# Side-chain replacements at a nanobody interface with WDR55

The surface covered by this nanobody on *Arabidopsis thaliana* WD repeat-containing protein 55 (WDR55) consists mostly of loops, with acidic, polar and aromatic side chains intermixed. All structures and binding outcomes described here came from computation, not experiment.

Target sequence: MEIDLGANAFGIDFHPSTNLVAAGLIDGHLHLYRYDSDSSLVRERKVRAHKESCRAVRFIDDGQRIVTASADCSILATDVETGAQVAHLENAHEDAVNTLINVTETTIASGDDKGCVKIWDTRQRSCSHEFNAHEDYISGMTFASDSMKLVVTSGDGTLSVCNLRTSKVQSQSEFSEDELLSVVIMKNGRKVICGTQNGTLLLYSWGFFKDCSDRFVDLAPNSVDALLKLDEDRLITGCDNGIISLVGILPNRIIQPIGSHDYPIEDLALSHDKKFLGSTAHDSMLKLWNLEEILEGSNVNSGNASGAAEDSDSDNDGMDLDNDPSKSSKGSKRKTKSKANTLNATNNFFADL

Starting nanobody: DVQLVESGGGLVQPGGSLRLSCAASGFTFSKYYVSWFRQAPGKEREFIGAISRTGGSTYYAVSEKGRFTISRDNSKNTLYLQMNSLRPEDTAVYYCAAQRRWFIGYPSEYDYWGQGTLVTVSS

This is the structural model for those sequences.
């Protein structure tokens, strides 16, 4: 099921317990959509959240509120039921805010265009931590709750690990020769997977972050702008060729396509029950993919993998791990950097392409 | 002093070819995604195509696919547009634009703009 948002969305997030999905748009609006299994996708609310692009969106407080971040350097909290502003941090960052993630029930992390990462207490509305490990925009973040560590990727081509218990940057990788655009933690916390501009996935072993331990190069040479963990063995990729794929990690293989847009993928999210995948792209579309139906049409779980994919992966296991990272173009997951006072782009240019 | 300077415009007959150049200075060109736009008389500025920082990925407006080729040379800080099979409706001012982030086609997402070069296609 799909809907034209009227403008490109930067970010998407699903409500943690109900059939709502939120999108943050280039024109500064926050949209809320209600969906059901009968392919109904209806806008429930439209809020003028920011003066400039709404670059990131996350549900907080068990879905009672939505936090948005913007190119205007602000972070806003909106009440889901009423649409009313409940908090506004006008100067949350010195630069455009590109990314948000949930850290704990009461904390969120934000990253900006210049490499600053901040941790916010949502009840006190205050910054509890600040990390300045990066020299370029923040592209992705993921959190390891068991160790209280935030893994951060940047357009500077490095990954950092920020320890929330000590308030210090614990580790930073060497330059990977390419931009890191997206990140997930997999294999029960043992592997960190980064998407790159050239389409390679870089696999880091937890605790050994200087260089990657493995690379997955079988994807097309298109930037991997979005990564989404499905389970400990499978992730979903969103690339700048518009293709969305289910990918297995160790053994590394493309399992199946999931869907596509005609334009680069901007963001991916899973519904609370994992029945739907939401995708946005540079085509002003929000698409919801029924993962239960798509994955039921596959025998990927019967017998635990295709013999052809397993044979290819096992042939490479005896080789030395090469820390030579791949290069690719950067996607949009790191949240766009833009001049805040530029005229809002209209969807007319994209729609008329 | 950031500058993007387009060149190579001019008068060309229908069916002809032109190669436009955009010379960049005052910023680290290789860290930017770059695009071509054009504006015909009386029309809105329209997206032509975009190229990634390394040149590994390109996107084109649907109407221009197959006739136009975008390329870049980071050692010369230059963006190129090769235009073939030109038509009178391609008459416009052509602009190059640069952005740090890959967000195609929205002028507000571009940090720097050139002044434009005129292309006229007529017999």
């Amino acid at each position: 099921m799909e809907i034209d948002l009227g403008a490109n969305a930067f970010g998407i997030d699903f409500h943690p317990s109900t059939n709502l999905v939120a999108a943050g748009l280039i024109d500064g609006h926050l949209h809320l959509y209600r969906y059901d299994s009968d392919s109904s996708l209806v806008r429930e609310r439209k809020v003028r959240a920011h003066k400039e692009s709404c670059r990131a969106v996350r549900f907080i407080d068990d879905g009672q509120r939505i936090v948005t971040a913007s190119a205007d350097c602000s972070i806003l909290a909106t009440d889901v039921e009423t649409g009313a502003q409940v908090a506004h941090l006008e100067n949350a960052h010195e630069d455009a805010v590109n990314t948000l993630i949930n850290v704990t029930e009461t904390t969120i992390a934000s990253g900006d265009d210049k490499g600053c990462v901040k941790i916010w207490d949502t009840r006190q509305r205050s910054c509890s931590h600040e990390f300045n490990a990066h020299e370029d925009y923040i592209s992705g973040m993921t959190f390891a709750s068991d160790s209280m560590k935030l893994v951060v990727t940047s357009g500077d081509g490095t990954l950092s690990v920020c320890n929330l218990r000590t308030s210090k940057v614990q580790s930073q990788s060497e330059f990977s020769e390419d931009e890191l655009l997206s990140v997930v933690i997999m294999k029960n916390g043992r592997k960190v997977i980064c998407g790159t501009q050239n389409g390679t996935l870089l696999l880091y072993s937890w605790g050994f972050f200087k260089d990657c331990s493995d690379r997955f190069v079988d994807l097309a040479p298109n930037s991997v702008d979005a990564l989404l963990k499905l389970d400990e063995d499978r992730l979903i990729t969103g690339c700048d060729n518009g293709i969305i794929s289910l990918v297995g990690i160790l053994p590394n293989r493309i399992i199946q396509p999931i869907g596509s847009h005609d334009y680069p993928i901007e963001d991916l999210a899973l519904s609370h029950d994992k029945k739907f995948l939401g995708s946005t792209a540079h085509d002003s579309m929000l698409k919801l993919w029924n993962l239960e139906e798509i994955l039921e049409g596959s025998n990927v779980n019967s017998g635990n993998a295709s013999g052809a994919a397993e044979d290819s992966d096992s042939d490479n296991d005896g080789m030395d791990l090469d820390n030579d990272p791949s290069k690719s173009s950067k996607g949009s997951k790191r949240k766009t950097k833009s001049k805040a006072n530029t005229l809002n782009a209209t969807n007319n240019f994209f729609a008329d392409l | 002093d950031v500058q993007l300077v387009e060149s190579g415009g001019g008068l060309v007959q229908p069916g002809g070819s032109l190669r436009l150049s955009c010379a960049a200075s005052g910023f680290t060109f290789s860290k930017y995604y770059v695009s071509w736009f054009r504006q015909a008389p009386g029309k809105e500025r329209e997206f032509i195509g975009a190229i990634s920082r390394t040149g590994g990925s390109t996107y084109y407006a649907v109407s221009e696919k197959g006739r136009f080729t975008i390329s870049r040379d980071n050692s010369k800080n230059t963006l190129y547009l090769q235009m073939n099979s030109l038509r009178p409706e391609d008459t416009a001012v052509y602009y190059c634009a640069a952005q740090r982030r890959w967000f195609i086609g929205y002028p507000s997402e571009y940090d720097y703009w050139g002044q434009g070069t005129l292309v006229t296609v007529s017999s």

Numbering is sequential along each chain, without an antibody scheme. Residues belong to the nanobody unless assigned to the target.

## CDR3 and its neighbouring loops

In K31R+E109Y, CDR1 residue K31 had lacked a steady partner, while CDR3 residue E109 had touched target I26 and formed a salt bridge with target R55. The pair was likely detrimental to binding relative to the starting design. R31 paired with target D136 and E179, and Y109 lay against target I26 and S53, but the nanobody shifted. F103 lost target N8, E266 and H282, which may have outweighed the gains.

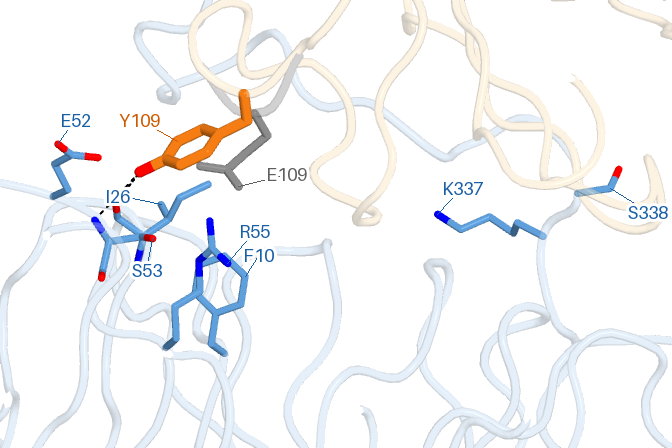
E109Y near target I26, S53 and R55, with the old side chain gray, the new orange and target residues blue. Each close-up shows one of several predicted models, with close polar atoms joined by dashes; some don't hold up in repeat predictions, and the text doesn't count them.

K31R+Q99Y+W102Y replaced two residues without stable contacts and W102, which had rested on target H282. It made little difference to predicted binding and was not kept. Y102 hydrogen-bonded to target R55 and D113, perhaps offsetting the lost salt bridge between R53 and target E179.

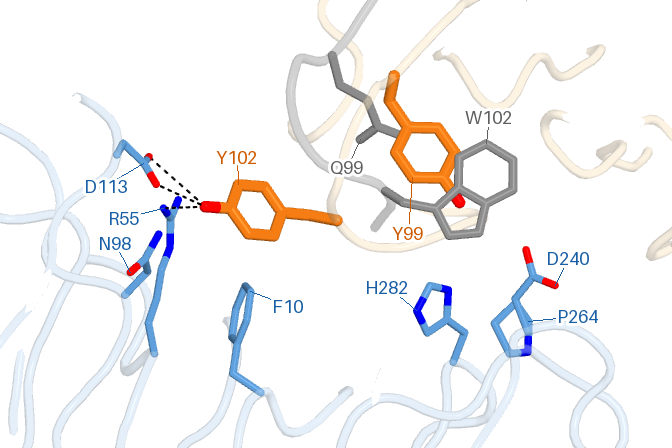
W102Y and Q99Y with target F10, R55, D113 and H282.

R53H+F103S changed that salt-bridging arginine and a phenylalanine nestled among target N8, F10, I26, E266 and H282. The computed outcome was a loss of binding. H53 reached target Q197, while S103 retained only target F10. Serine probably left the ring's site underfilled, although either replacement could have contributed.

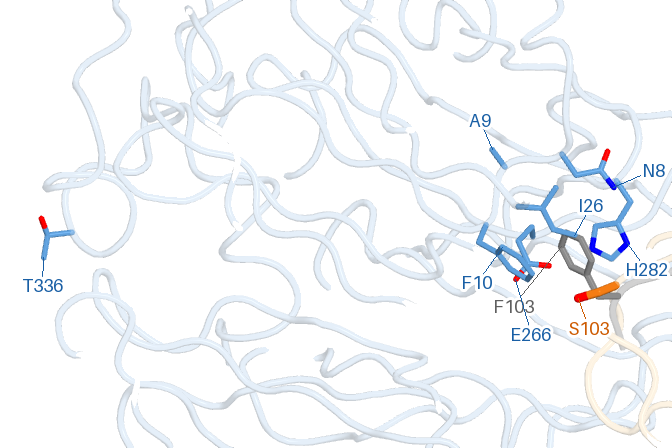
F103S among target N8, F10, I26, E266 and H282.

## CDR2 and the central CDR3 contacts

G55S added a side chain at a CDR2 position with no persistent contact. Predicted binding was higher, and this variant became the working design. S55 only grazed target P221 and N222, so the benefit may have come from the accompanying shift in pose, in which R101 paired with target D113.

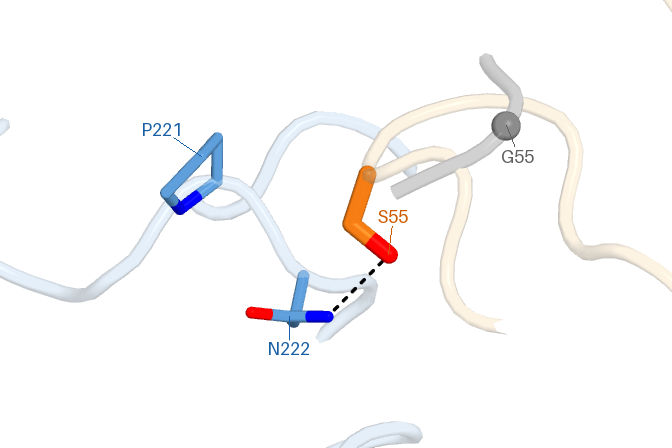
G55S beside target P221 and N222, with the old binder superimposed on the new pose.

R101L+W102M+I104T+E109Y altered CDR3. R101 had contacted target D113 and Y137; W102, target D240 and P264; I104, target Y263 and H282; and E109, target F10, I26 and R55. The variant was expected to bind less tightly than the working design. L101 could not keep the salt bridge, T104 moved to target I26, and F103 lost target N8 and F10, suggesting that the loop had been unseated.

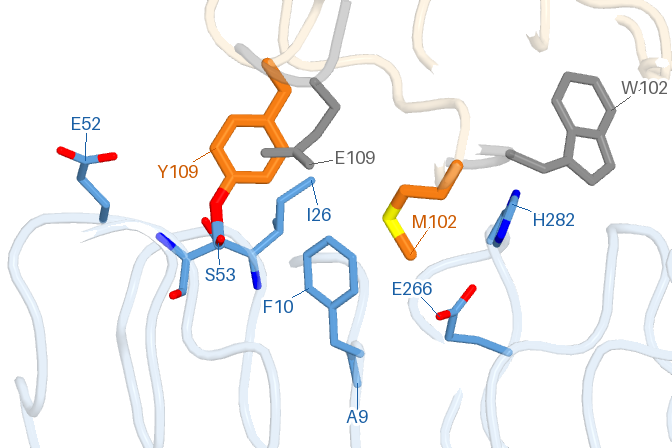
W102M and E109Y with target F10, I26, S53, E266 and H282.

Before Y59I+R100N+G105I, Y59 had hydrogen-bonded to the target D240 backbone and leaned on target P264 and L343. R100 had formed salt bridges with target D136 and E179, and G105 had brushed target F350. Modelled affinity turned out far lower, with no reliable placement of the nanobody. The lost hydroxyl, lost charge or added bulk could each have been responsible.

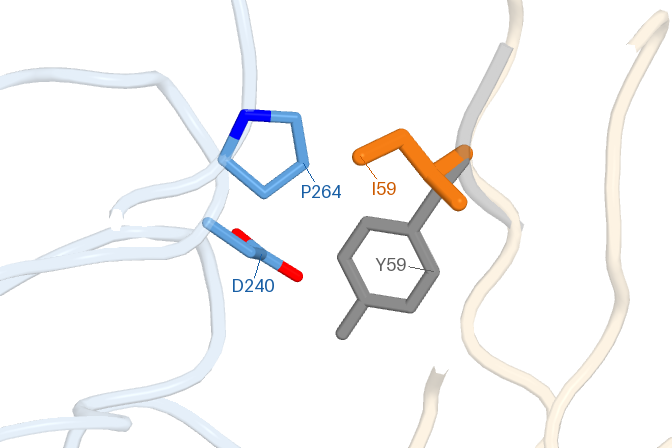
Y59I near target D240 and P264, with the old binder overlaid on the new pose.

## Aromatic and charged positions across the loops

Y33W+S55G+W102Y+I104F+E109Y spanned all three CDRs. Y33 had skimmed target Q197, and S55 target P221 and N222, while W102, I104 and E109 held the contacts given above. The combination was likely slightly beneficial for binding and became the working design. W33 covered target D240 and P264, previously contacted by W102, while Y102 hydrogen-bonded to target R55 and D113. F104 lay against target Y263, P264 and H282, and Y109 against target I26. The rings may have divided the surface more effectively, but no single replacement could be credited.

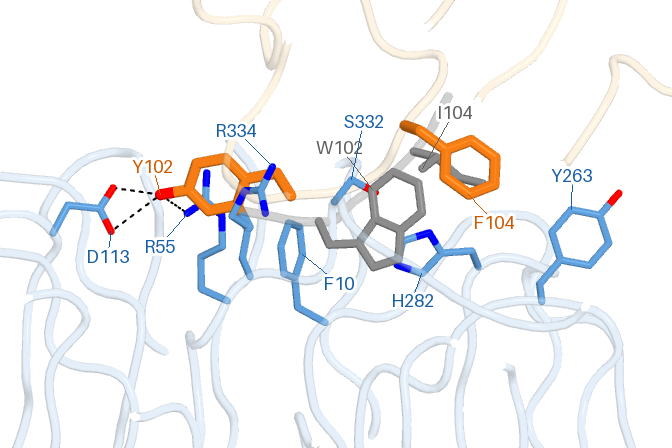
W102Y and I104F with target F10, R55, D113, Y263 and H282.

Q99Y+R101D+Y106L replaced the unengaged Q99, the arginine paired with target D113, and a tyrosine resting on target I26. It severely hurt predicted binding, and no dependable pose emerged. Repulsion between D101 and target D113 was a plausible cause, though not separately tested.

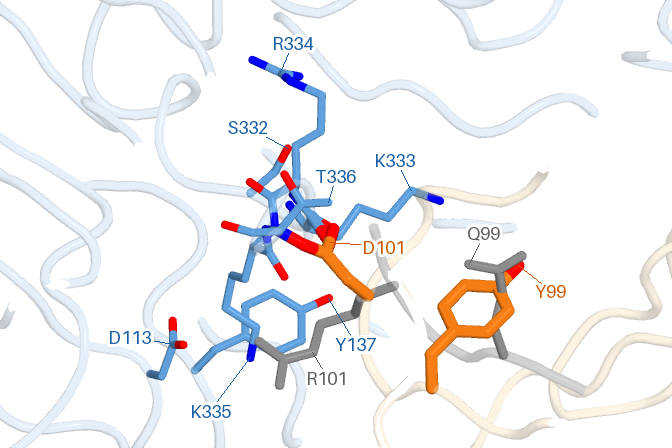
R101D and Q99Y with target D113 and Y137.

W33D+Y59E put acids in place of W33, which had covered target D240 and P264, and Y59, which had touched target Y263 and P264. The predicted outcome was a large loss of binding, without a trustworthy pose. The carboxylates presumably sacrificed ring packing while bringing negative charge toward target D240 and D262.

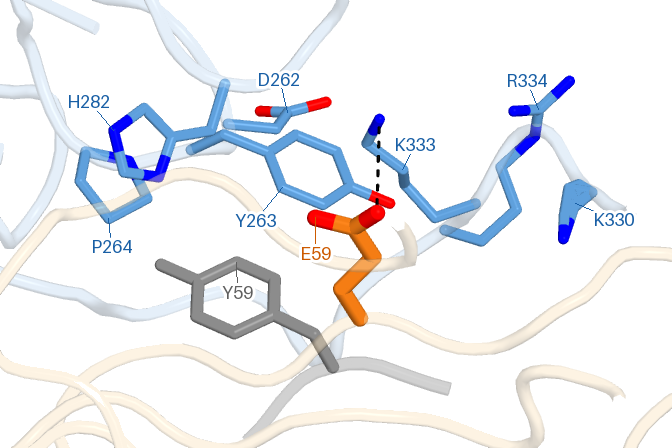
Y59E near target D262, Y263 and P264.

## The framework and the interface rim

V62D+F104I+S108D changed framework V62 and CDR3 S108, neither in steady contact, together with the ring lying on target Y263, P264 and H282. Computed binding was higher, and all three replacements were carried forward. I104 kept those partners and regained a backbone hydrogen bond to target H282, while S57 and Y59 gained packing on target N241 and D262, respectively. Neither aspartate engaged the target, making isoleucine the likeliest contributor.

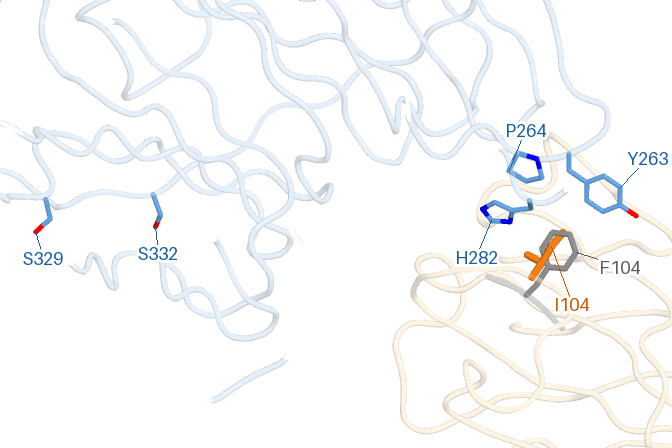
F104I against target Y263, P264 and H282.

D62V+K65E+D108S involved only residues without lasting target contacts. This variant was expected to bind about as well as the working design and was not adopted. The new residues also found no partners, suggesting that the aspartates were dispensable.

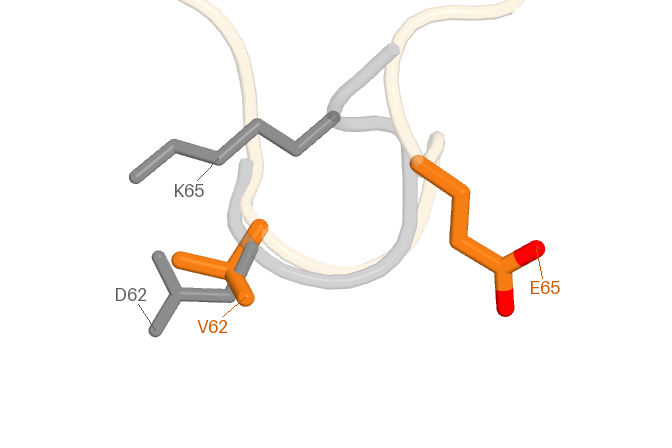
D62V and K65E, with no target residue near enough to draw.

In S30N+G56D+D108S, only G56 had approached the target, lightly touching its P221 and N222. Predicted affinity turned out essentially unchanged, and the working design stood. D56 packed against target P221, N222 and A340 and made a backbone hydrogen bond with target L343. Losses elsewhere, including I104's contact with target P264, may have cancelled these gains.

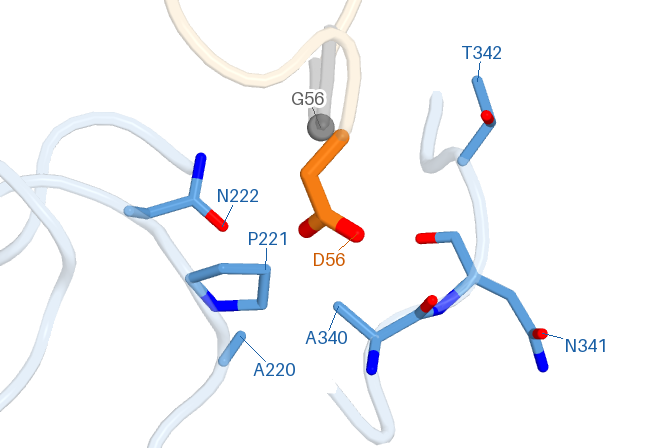
G56D beside target P221, N222 and A340.

## The middle of CDR3

Y102E replaced a ring that had packed against target F10 and R55 and hydrogen-bonded to target R55 and D113. It was likely highly detrimental to binding relative to the working design. E102 formed salt bridges with target R55 and K335, but the pose moved and R53 lost its pairing with target D240. Charge attraction apparently could not substitute for tyrosine's packing and hydrogen bonding, particularly near the acidic target D113.

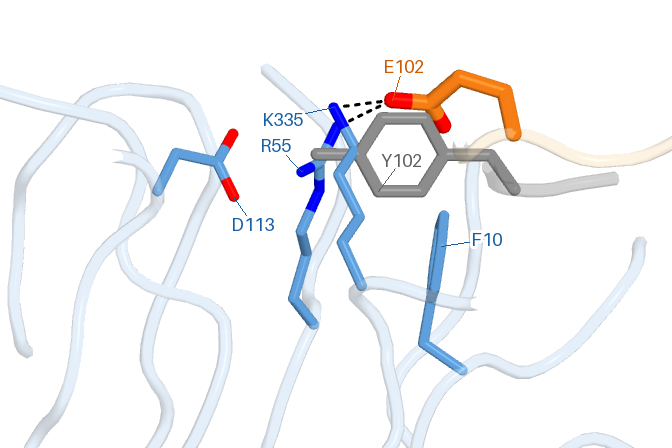
Y102E with target F10, R55, D113 and K335.

S30N+I104V+D108S changed two unengaged serines and the isoleucine seated on target Y263, P264 and H282. It greatly weakened predicted binding. N30 made a backbone hydrogen bond to target Q197, but V104 moved to target I26, as T104 had. Because the other replacements had been tolerated alongside G56D, the shorter side chain at 104 was the probable cause.

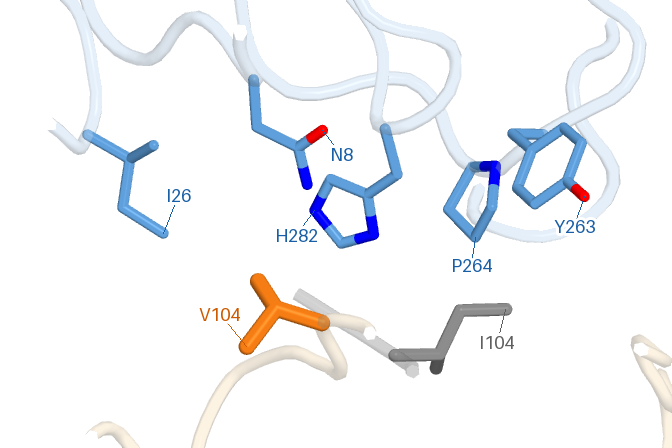
I104V with target I26, Y263, P264 and H282.

## The interface as a whole

The best design carried Y33W+V62D+W102Y+S108D+E109Y relative to the start. It was predicted to bind far better, with a confidently modelled interface.

Final sequence: DVQLVESGGGLVQPGGSLRLSCAASGFTFSKYWVSWFRQAPGKEREFIGAISRTGGSTYYADSEKGRFTISRDNSKNTLYLQMNSLRPEDTAVYYCAAQRRYFIGYPDYYDYWGQGTLVTVSS

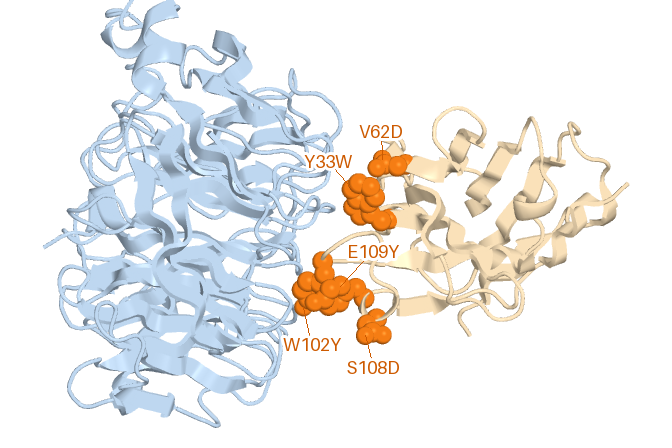
The final complex, with the target pale blue, the nanobody pale orange and side chains differing from the start as orange spheres.

The predictions favored an interface centred on CDR3: tyrosine at 102 to link target R55 and D113, phenylalanine at 103 among target F10, I26 and H282, and isoleucine at 104 against target Y263, P264 and H282. Tyrosines at 106 and 109 covered target I26. Aromatic residues at 33 and 59 suited the patch around target D240 and P264, while arginines at 53, 100 and 101 complemented target D240, D136/E179 and D113, respectively. Positions 62, 65 and 108 appeared permissive.

The predictions most directly disfavored glutamate at 102. Combined replacements also argued against acids at 33, 59 and 101, smaller side chains at 103 and 104, and removal of the interface arginines.